# A nanobody against the baseplate plug protein gp18

The starting design was a nanobody (VHH) whose three binding loops, CDR1 to CDR3, lay across strands and adjoining loops of its target, a cyanophage baseplate Pam3 plug gp18 domain-containing protein from Alphaproteobacteria. All structures and binding changes here were computed, not measured.

Target sequence: MATIIPFNQSPTANFQFEATFDGKSYIVIVTWNLFGQRFYVNIYDTTGVLILSMPMIGSPDTKDISLTAGYFTTKLVYRVKSNNFEVI

Starting nanobody: QVQLQESGGGLVQAGGSLRLSCAASGRTLSNYVMGWFRQAPGKEREFVAAVFVGVGRTYNADSVKGRFTISRDNAKNTVSLQMNSLKPEDTAVYYCAASDNYLSVREDYDYWGQGTQVTVSS

A model of the two together, with the target as the first chain:
Amino acid sequence: MATIIPFNQSPTANFQFEATFDGKSYIVIVTWNLFGQRFYVNIYDTTGVLILSMPMIGSPDTKDISLTAGYFTTKLVYRVKSNNFEVI
Amino acid sequence: QVQLQESGGGLVQAGGSLRLSCAASGRTLSNYVMGWFRQAPGKEREFVAAVFVGVGRTYNADSVKGRFTISRDNAKNTVSLQMNSLKPEDTAVYYCAASDNYLSVREDYDYWGQGTQVTVSS
């Protein structure tokens, strides 16, 4: 069963949450990247080091486009229609 | 832009406790990492502890793990370092630091306080 994290954009604070990928706890921070002019998903490891930063690519309800592909077997998916993150 | 002021330093006997506080002004720090660093005479500045202010996740250097606890109070815009079981080797100037642009919570902070002296006597 997927963990659901409703995305809530705030003008005063980046959206951020703790999530478990492959059995370990990570911090996910969603930032507005002025350089790329889009949201980025940034993942910090258990020692506080940034290990992944990528555009927040959306998934349709019927397909998992994992933001953690190539790094973790646990998927992190952003659902465009529902505006939720899912940890699968 | 962000101004940091440490307080709570002083002289304490080994085995004792001390609580440092860092007040931040200039803006809300929910997007920031805040940390404590220390520097003893003749040594390089070293990481002590950090907290992601927004989510509250904390990190400690191995040398202080189990003895020091970093905490935050977002309503007061402050970060504290509770220092227990103090040892003479904890003697240093302790600096509060903050950044909203970081690759690691352990380094490359943009804003620094002036430091507060902690001295642990035998």
């Amino acid at each position: 069963m997927a963990t659901i994290i409703p995305f809530n954009q705030s003008p005063t604070a980046n959206f951020q949450f703790e999530a478990t990928f492959d059995g370990k706890s990570y911090i996910v921070i969603v930032t507005w990247n002025l350089f790329g002019q889009r949201f980025y998903v940034n993942i910090y490891d258990t020692t506080g080091v940034l290990i992944l930063s990528m555009p927040m690519i959306g998934s349709p309800d019927t397909k998992d486009i994992s933001l953690t592909a190539g790094y973790f077997t646990t998927k992190l998916v952003y659902r465009v229609k529902s505006n939720n993150f899912e940890v699968i | 832009q962000v101004q940091l002021q440490e307080s709570g330093g002083g002289l304490v006997q080994a085995g004792g406790s001390l609580r440092l506080s860092c007040a931040a002004s200039g803006r809300t720090l929910s997007n920031y990492v805040m940390g404590w660093f220390r520097q003893a005479p003749g040594k390089e500045r070293e990481f002590v502890a950090a907290v992601f202010v927004g989510v509250g996740r904390t990190y400690n250097a191995d040398s202080v793990k189990g003895r020091f606890t970093i905490s935050r109070d977002n309503a007061k815009n402050t970060v504290s370092l509770q220092m227990n079981s103090l040892k003479p080797e904890d003697t240093a100037v302790y600096y509060c630091a903050a950044s909203d642009n970081y690759l690691s919570v352990r380094e490359d902070y943009d804003y620094w306080g002036q430091g507060t002296q902690v001295t642990v006597s035998s």

Numbering is sequential along each chain rather than by an antibody scheme, and residues are the nanobody's unless marked as the target's.

In CDR1, Ser30 and Asn31 hydrogen-bonded to the backbone of target Thr12 and Asn14. In CDR2, Phe52 rested on a hydrophobic patch of target Ile27, Ile29 and Tyr44, with Val55 against target Gln16, Phe17 and Ile27. Arg57 formed a salt bridge with target Glu18, and Tyr59 covered the target loop from Thr46 to Gly48. CDR3 ran alongside target Tyr44 to Leu50, held largely by backbone hydrogen bonds.

## The Thr47 loop and hydrophobic patch of the target

The first mutant, Asn31 to Leu, Tyr59 to His and Arg106 to Leu, was predicted to impair binding severely. Asn31 and Arg106 had hydrogen-bonded to the backbone of target Asn14 and Thr47, which leucine side chains cannot do. No reliable binding position emerged, so this explanation is inferred from the old contacts alone.

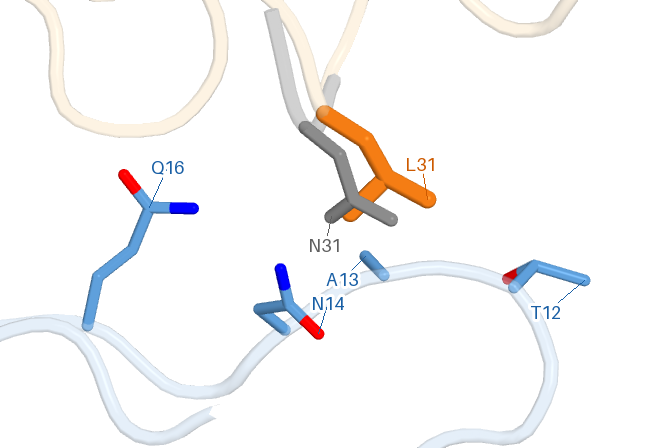
Asn31 to Leu, overlaid on the earlier pose, with the old side chain gray, the new one orange and target Thr12, Ala13, Asn14 and Gln16 blue. Here and below, any dashes link polar atoms that lie close in one sampled model; the text goes by what most predictions agree on, which may be fewer bonds.

With Tyr59 to Gln, Leu103 to Ile and Arg106 to His, predicted affinity fell sharply, and the complex was uncertain. Glutamine removed the ring covering the target's Thr47 loop, and histidine may have been too short to replace arginine's bond there. Leu103 had bonded through its backbone, which isoleucine could in principle also do.

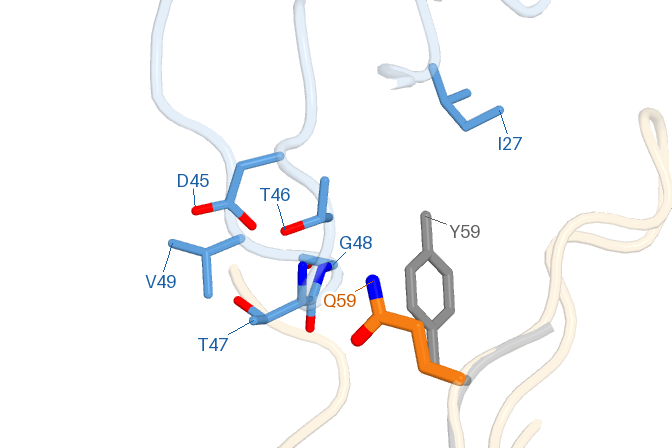
Tyr59 to Gln, overlaid on the earlier pose, beside target Thr46, Thr47 and Gly48.

Asn31 to Thr, Phe52 to Val and Val105 to Phe were together expected to hurt badly. The mutant could not be placed with confidence. Valine would cover much less of the hydrophobic patch, while a ring at 105 might crowd the backbone pairing with target Gly48.

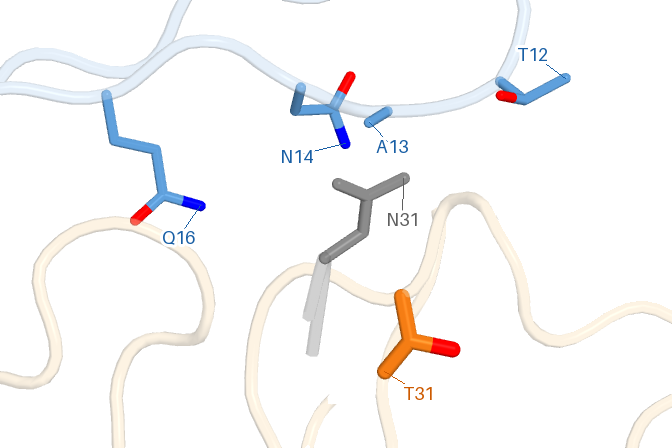
Asn31 to Thr near target Thr12, Ala13, Asn14 and Gln16.

Combining Phe52 to Ile, Leu103 to Thr and Arg106 to Tyr was predicted to be very harmful, leaving no dependable pose. Isoleucine is hydrophobic but lacks the flat face that Phe52 offered the patch. The other substitutions, beside target Leu50 and Thr47, could also have contributed.

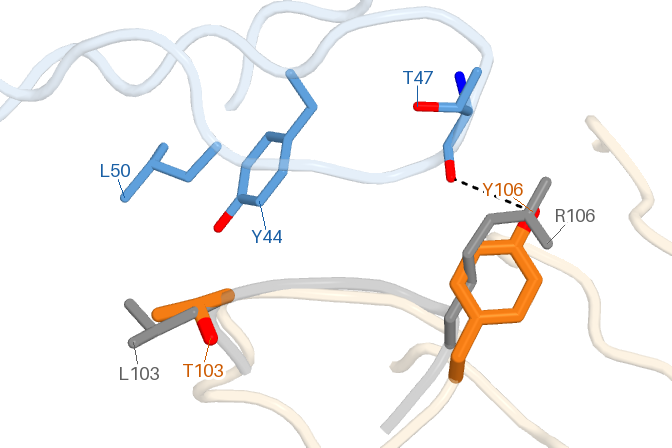
Leu103 to Thr and Arg106 to Tyr with target Tyr44, Thr47 and Leu50.

The next mutant carried Tyr59 to Arg, Leu103 to Pro and Ser104 to Lys, and its predicted affinity fell steeply. Its placement was unresolved. Proline has no amide hydrogen and restricts the backbone, so it may have broken the pairing with target Leu50. Meanwhile, long charged side chains replaced residues that had rested on uncharged target surface.

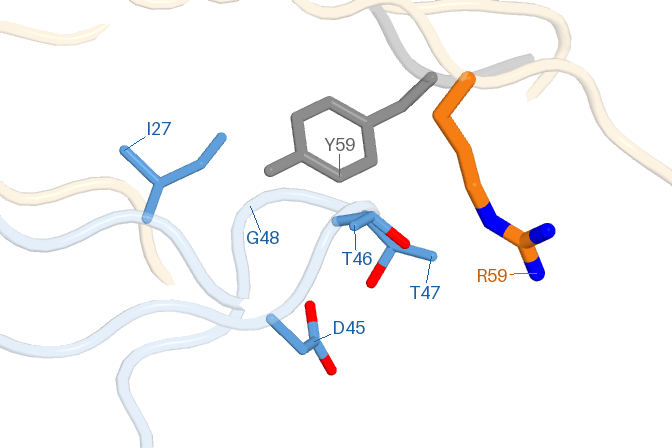
Tyr59 to Arg beside target Ile27 and Asp45 to Gly48.

Ser30 to Gly with Tyr59 to Ser was predicted to impair binding greatly. Glycine lacks the hydroxyl that had bonded to target Thr12, and serine is probably too small to cover the target's Thr47 loop. No convincing complex formed, and the starting sequence remained the best design so far.

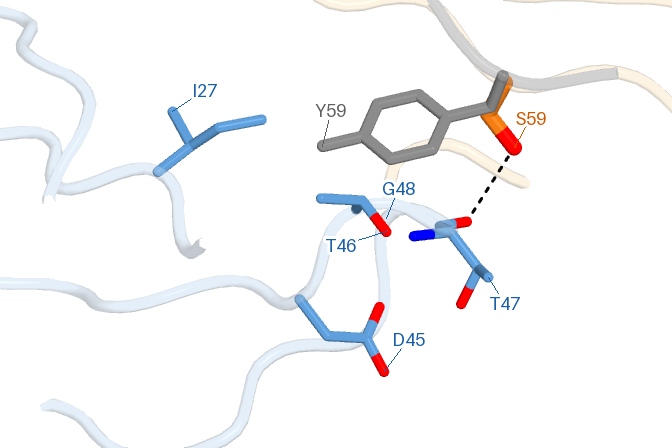
Tyr59 to Ser beside target Thr46, Thr47 and Gly48.

## Around target Tyr44 and Gln16

Tyr102 to Phe and Leu103 to Arg, both in CDR3, were predicted to improve binding. Phe102 kept the backbone hydrogen bond and packing with target Tyr44 and also reached target Ile29, suggesting that a ring without a hydroxyl suited the patch. Arg103 preserved the backbone pairing with target Leu50. Elsewhere, Asn31 and Tyr32 gained backbone bonds to target Gln16, while packing against target Ala13 and Val49 was lost. Both substitutions were carried forward.

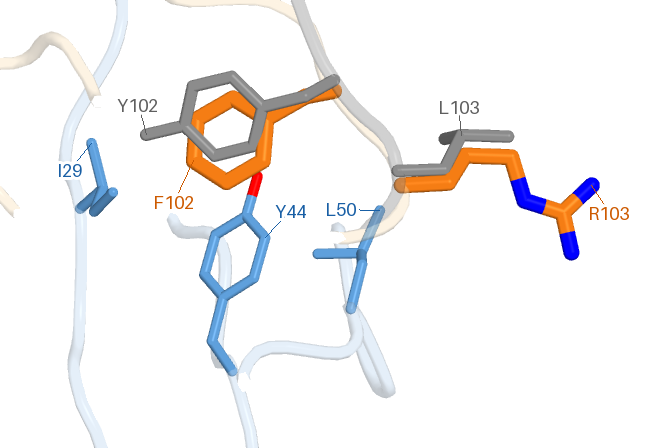
Tyr102 to Phe and Leu103 to Arg with target Ile29, Tyr44 and Leu50.

On that background, Asn31 to Lys, Arg57 to Lys and Phe102 to Arg were expected to hurt greatly. The pose became uncertain. Lysine kept the charge at 57 but may not have reproduced arginine's geometry against target Glu18 and Ile27, and position 102 lost the ring that had touched the patch.

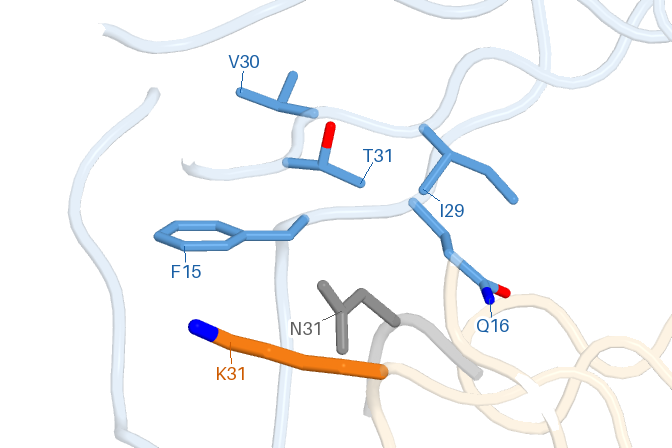
Asn31 to Lys, overlaid on the earlier pose, near target Phe15, Gln16 and Ile29.

After Ser30 to Tyr, Tyr32 to Asn and Tyr59 to Leu, predicted affinity rose. Ser30 had only grazed target Gln16, whereas Tyr30 lay against target Ala13 and paired backbones with target Thr12. Asn32 kept the backbone bond to target Gln16, added one through its side chain, and contacted target Asn14 and Ile29. Leu59 held on to target Thr47 but gave up target Gly48, which Phe52 now touched. A closer fit of CDR1 plausibly drove the gain, although Asn31 lost its bond to target Gln16. This became the best design so far.

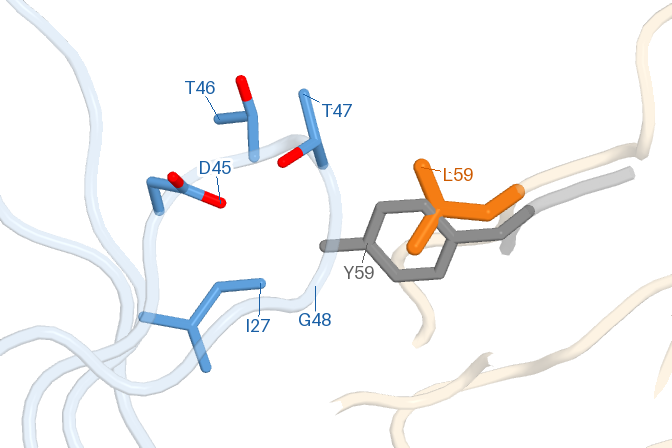
Tyr59 to Leu beside target Thr46, Thr47 and Gly48.

Phe52 to Pro, Val53 to Asp and Arg106 to Glu were predicted to be highly harmful, with no trustworthy placement. Val53 and Arg106 had made only glancing contacts here, so losing the ring from the patch is the simplest explanation, though the new negative charges may also have mattered.

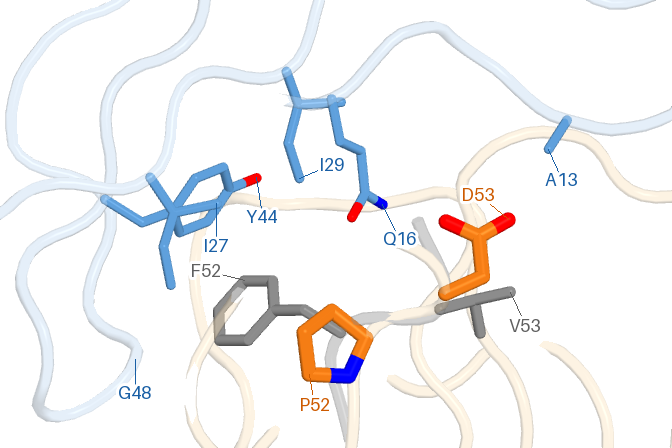
Phe52 to Pro and Val53 to Asp, overlaid on the earlier pose, with target Gln16, Ile27, Ile29 and Tyr44.

## The rims at target Pro11 and Leu50

Leu29 to Phe, Phe102 to Lys and Ser104 to Gln were expected to help. Ser104 had scarcely reached the target, but the longer Gln104 lay against target Leu50 and hydrogen-bonded to its backbone. Lys102 left the patch for that same leucine, presumably using the hydrocarbon part of its side chain. Phe29 touched target Thr12 more lightly than Leu29 had, while Tyr30 spread onto target Ser10 and Pro11. These gains apparently outweighed the losses, which included the side-chain bond from Asn32 to target Gln16. All three substitutions were kept in the best design so far.

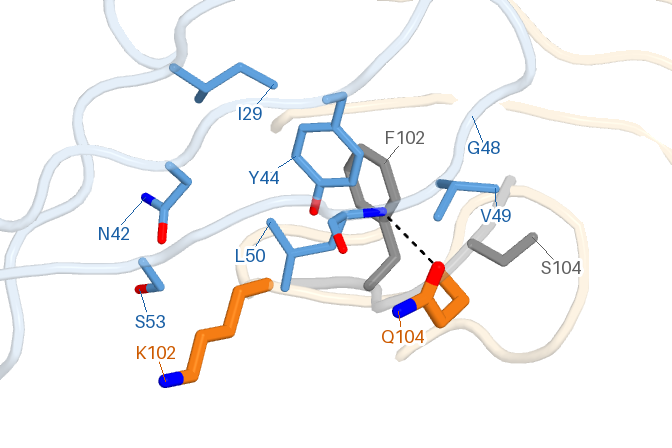
Phe102 to Lys and Ser104 to Gln with target Ile29, Tyr44, Val49 and Leu50.

Thr28 to Met, Phe29 to Val and Phe52 to Lys sent predicted affinity far down, and the complex was poorly defined. The first two positions had merely brushed the target around Pro11. The likelier cause was lysine on the hydrophobic patch, since burying an unpaired charge is costly.

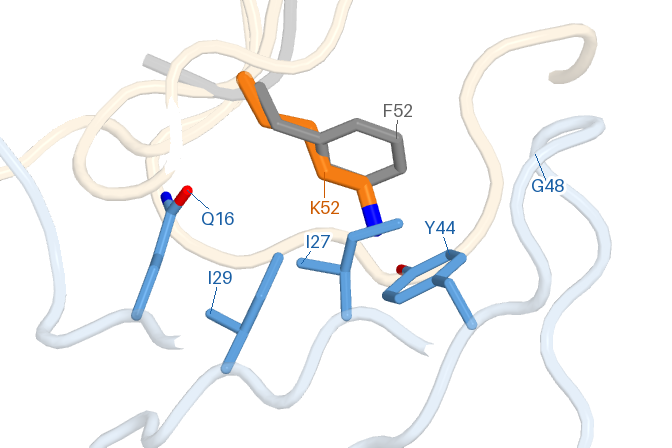
Phe52 to Lys, overlaid on the earlier pose, against target Ile27, Ile29 and Tyr44.

Pairing Leu59 to Ala with Gln104 to Glu was predicted to impair binding severely. No reliable pose was found. Alanine would struggle to reach target Thr47. Glutamate resembles glutamine in shape but cannot donate a side-chain hydrogen bond, which may have cost the link to the backbone of target Leu50.

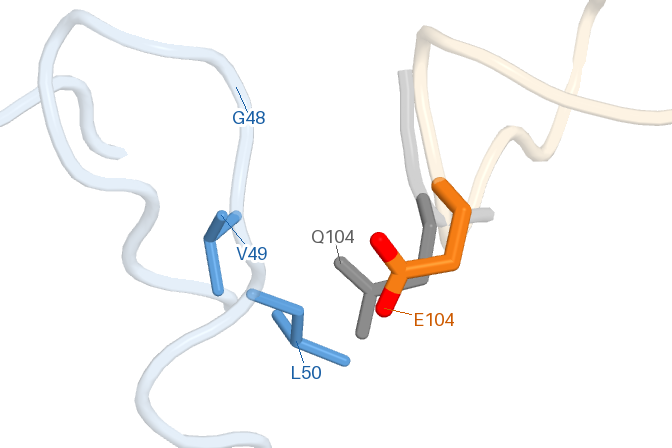
Gln104 to Glu beside target Gly48, Val49 and Leu50.

## CDR2 and the target's strands

A mutant with Phe52 to Leu, Val53 to Gly and Gly54 to Ser was expected to hurt badly and could not be positioned reliably. Leucine would fit the patch differently, and glycine removed the side chain touching target Ala13. Gly54 had bonded to target Gln16 through its backbone, perhaps in a conformation less accessible to serine.

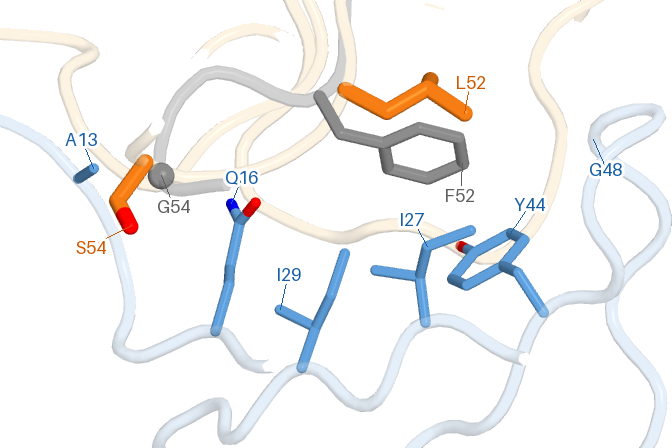
Phe52 to Leu and Gly54 to Ser, overlaid on the earlier pose, with target Gln16, Ile27, Ile29 and Tyr44.

With Tyr30 to Thr, Asn32 to Val and Phe52 to Met, predicted affinity fell a long way, and the pose was doubtful. Threonine probably could not match tyrosine's spread over the target loop from Ser10 to Asn14. Valine could not keep the side-chain bond to target Asn14, and methionine replaced a rigid ring with a flexible chain.

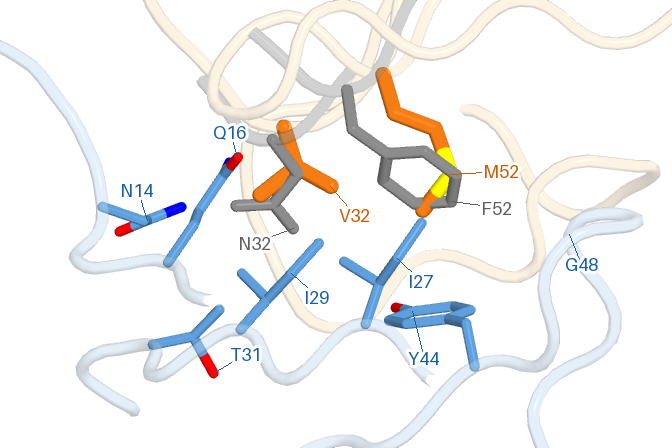
Phe52 to Met and Asn32 to Val with target Asn14, Gln16, Ile29 and Tyr44.

Phe52 to Leu, Arg57 to Leu and Leu59 to Tyr were predicted to be very harmful, giving no credible complex. Tyrosine at 59 had been accommodated in earlier designs, so suspicion falls more on losing the Phe52 ring and the salt bridge with target Glu18.

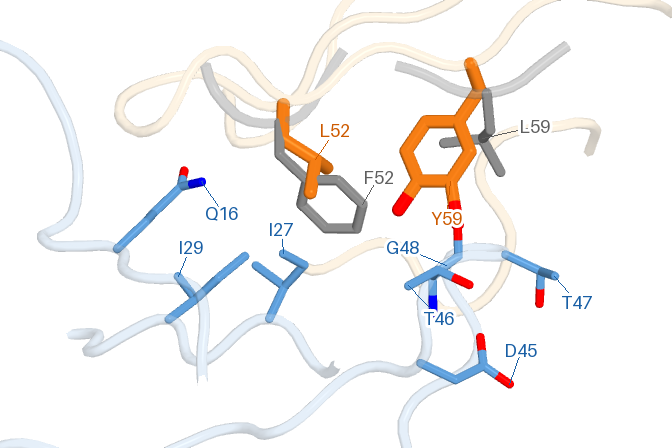
Leu59 to Tyr and Phe52 to Leu with target Ile27, Ile29 and Thr47.

## The edges of CDR1 and CDR3

Thr28 to Asn, Asn31 to His and Arg106 to Ser were predicted to impair binding greatly. His31 only skimmed the target, losing the backbone pairing with target Asn14, and neighbouring Tyr30 lost its own bond to that residue. A side-chain change can thus accompany the loss of backbone bonds, probably by shifting the loop. Neither Asn28 nor Ser106 made lasting contact, so the bond to target Thr47 disappeared too.

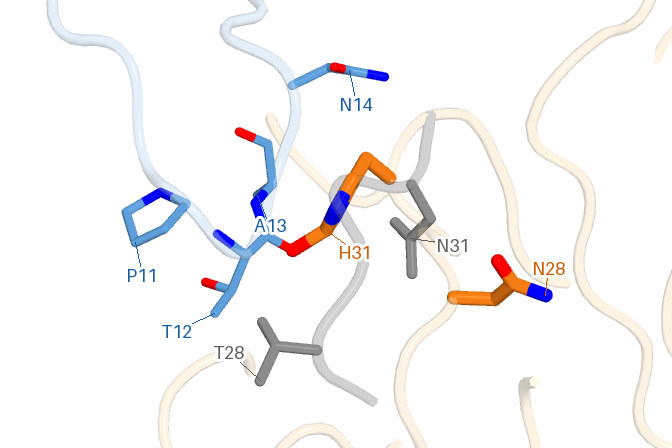
Asn31 to His and Thr28 to Asn beside target Pro11 to Asn14.

Gln104 to Ser with Arg106 to Tyr was expected to hurt severely. Tyr106 still bonded to the backbone of target Thr47, but Ser104 lost both the packing and the hydrogen bond at target Leu50, making it the likelier cause. CDR1 also lost contacts with target Ser10, Ala13 and Asn14, and gains such as a backbone bond from Lys102 to target Tyr44 evidently did not compensate.

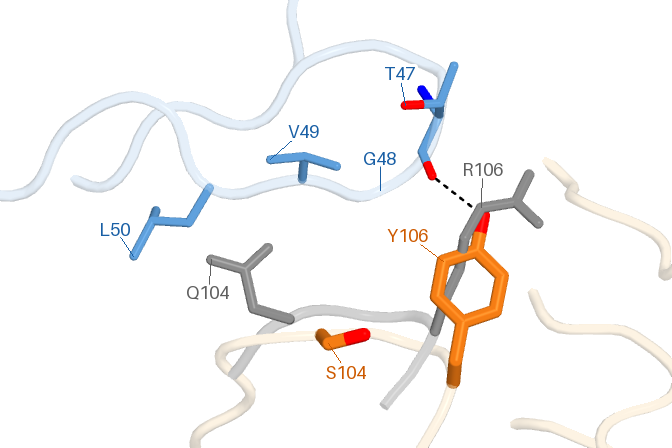
Gln104 to Ser and Arg106 to Tyr beside target Thr47 to Leu50.

## The whole interface

The best design overall carried Leu29 to Phe, Ser30 to Tyr, Tyr32 to Asn, Tyr59 to Leu, Tyr102 to Lys (by way of Phe), Leu103 to Arg and Ser104 to Gln. It was predicted to bind far better than the starting design, with a confidently modelled interface.

Final nanobody: QVQLQESGGGLVQAGGSLRLSCAASGRTFYNNVMGWFRQAPGKEREFVAAVFVGVGRTLNADSVKGRFTISRDNAKNTVSLQMNSLKPEDTAVYYCAASDNKRQVREDYDYWGQGTQVTVSS

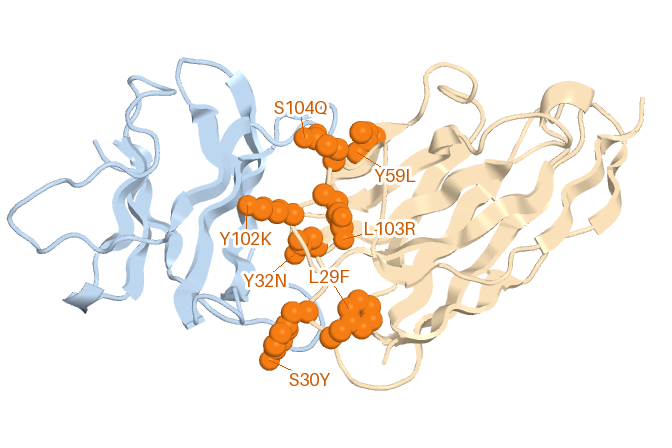
The final complex, with the target pale blue, the nanobody pale orange and side chains that differ from the start as orange spheres.

The predictions favored a hydrophobic centre flanked by hydrogen bonds, many involving backbone. Because substitutions always came in groups, each positional preference is an inference. At the centre, they favored Phe52 on target Ile27, Ile29 and Tyr44: every mutant replacing it fared far worse, even with another hydrophobic residue. Nearby, Gly54 and Val55 held target Gln16, and Arg57 paired with target Glu18.

In CDR1, they favored a broad ring at 30 and asparagines at 31 and 32, around target Ser10 to Gln16. On the other flank, they favored leucine or tyrosine at 59 against target Thr47, a long neutral hydrogen-bond donor at 104 for target Leu50, compact Val105 at target Gly48, and Arg106 reaching the backbone of target Thr47. Positions 102 and 103 accepted both hydrophobic and positively charged residues in some combinations.

The predictions argued against removing the ring at 52, putting small or strongly polar residues at 59, shortening Gln104 or making it acidic, and introducing proline where the nanobody's backbone pairs with the target's.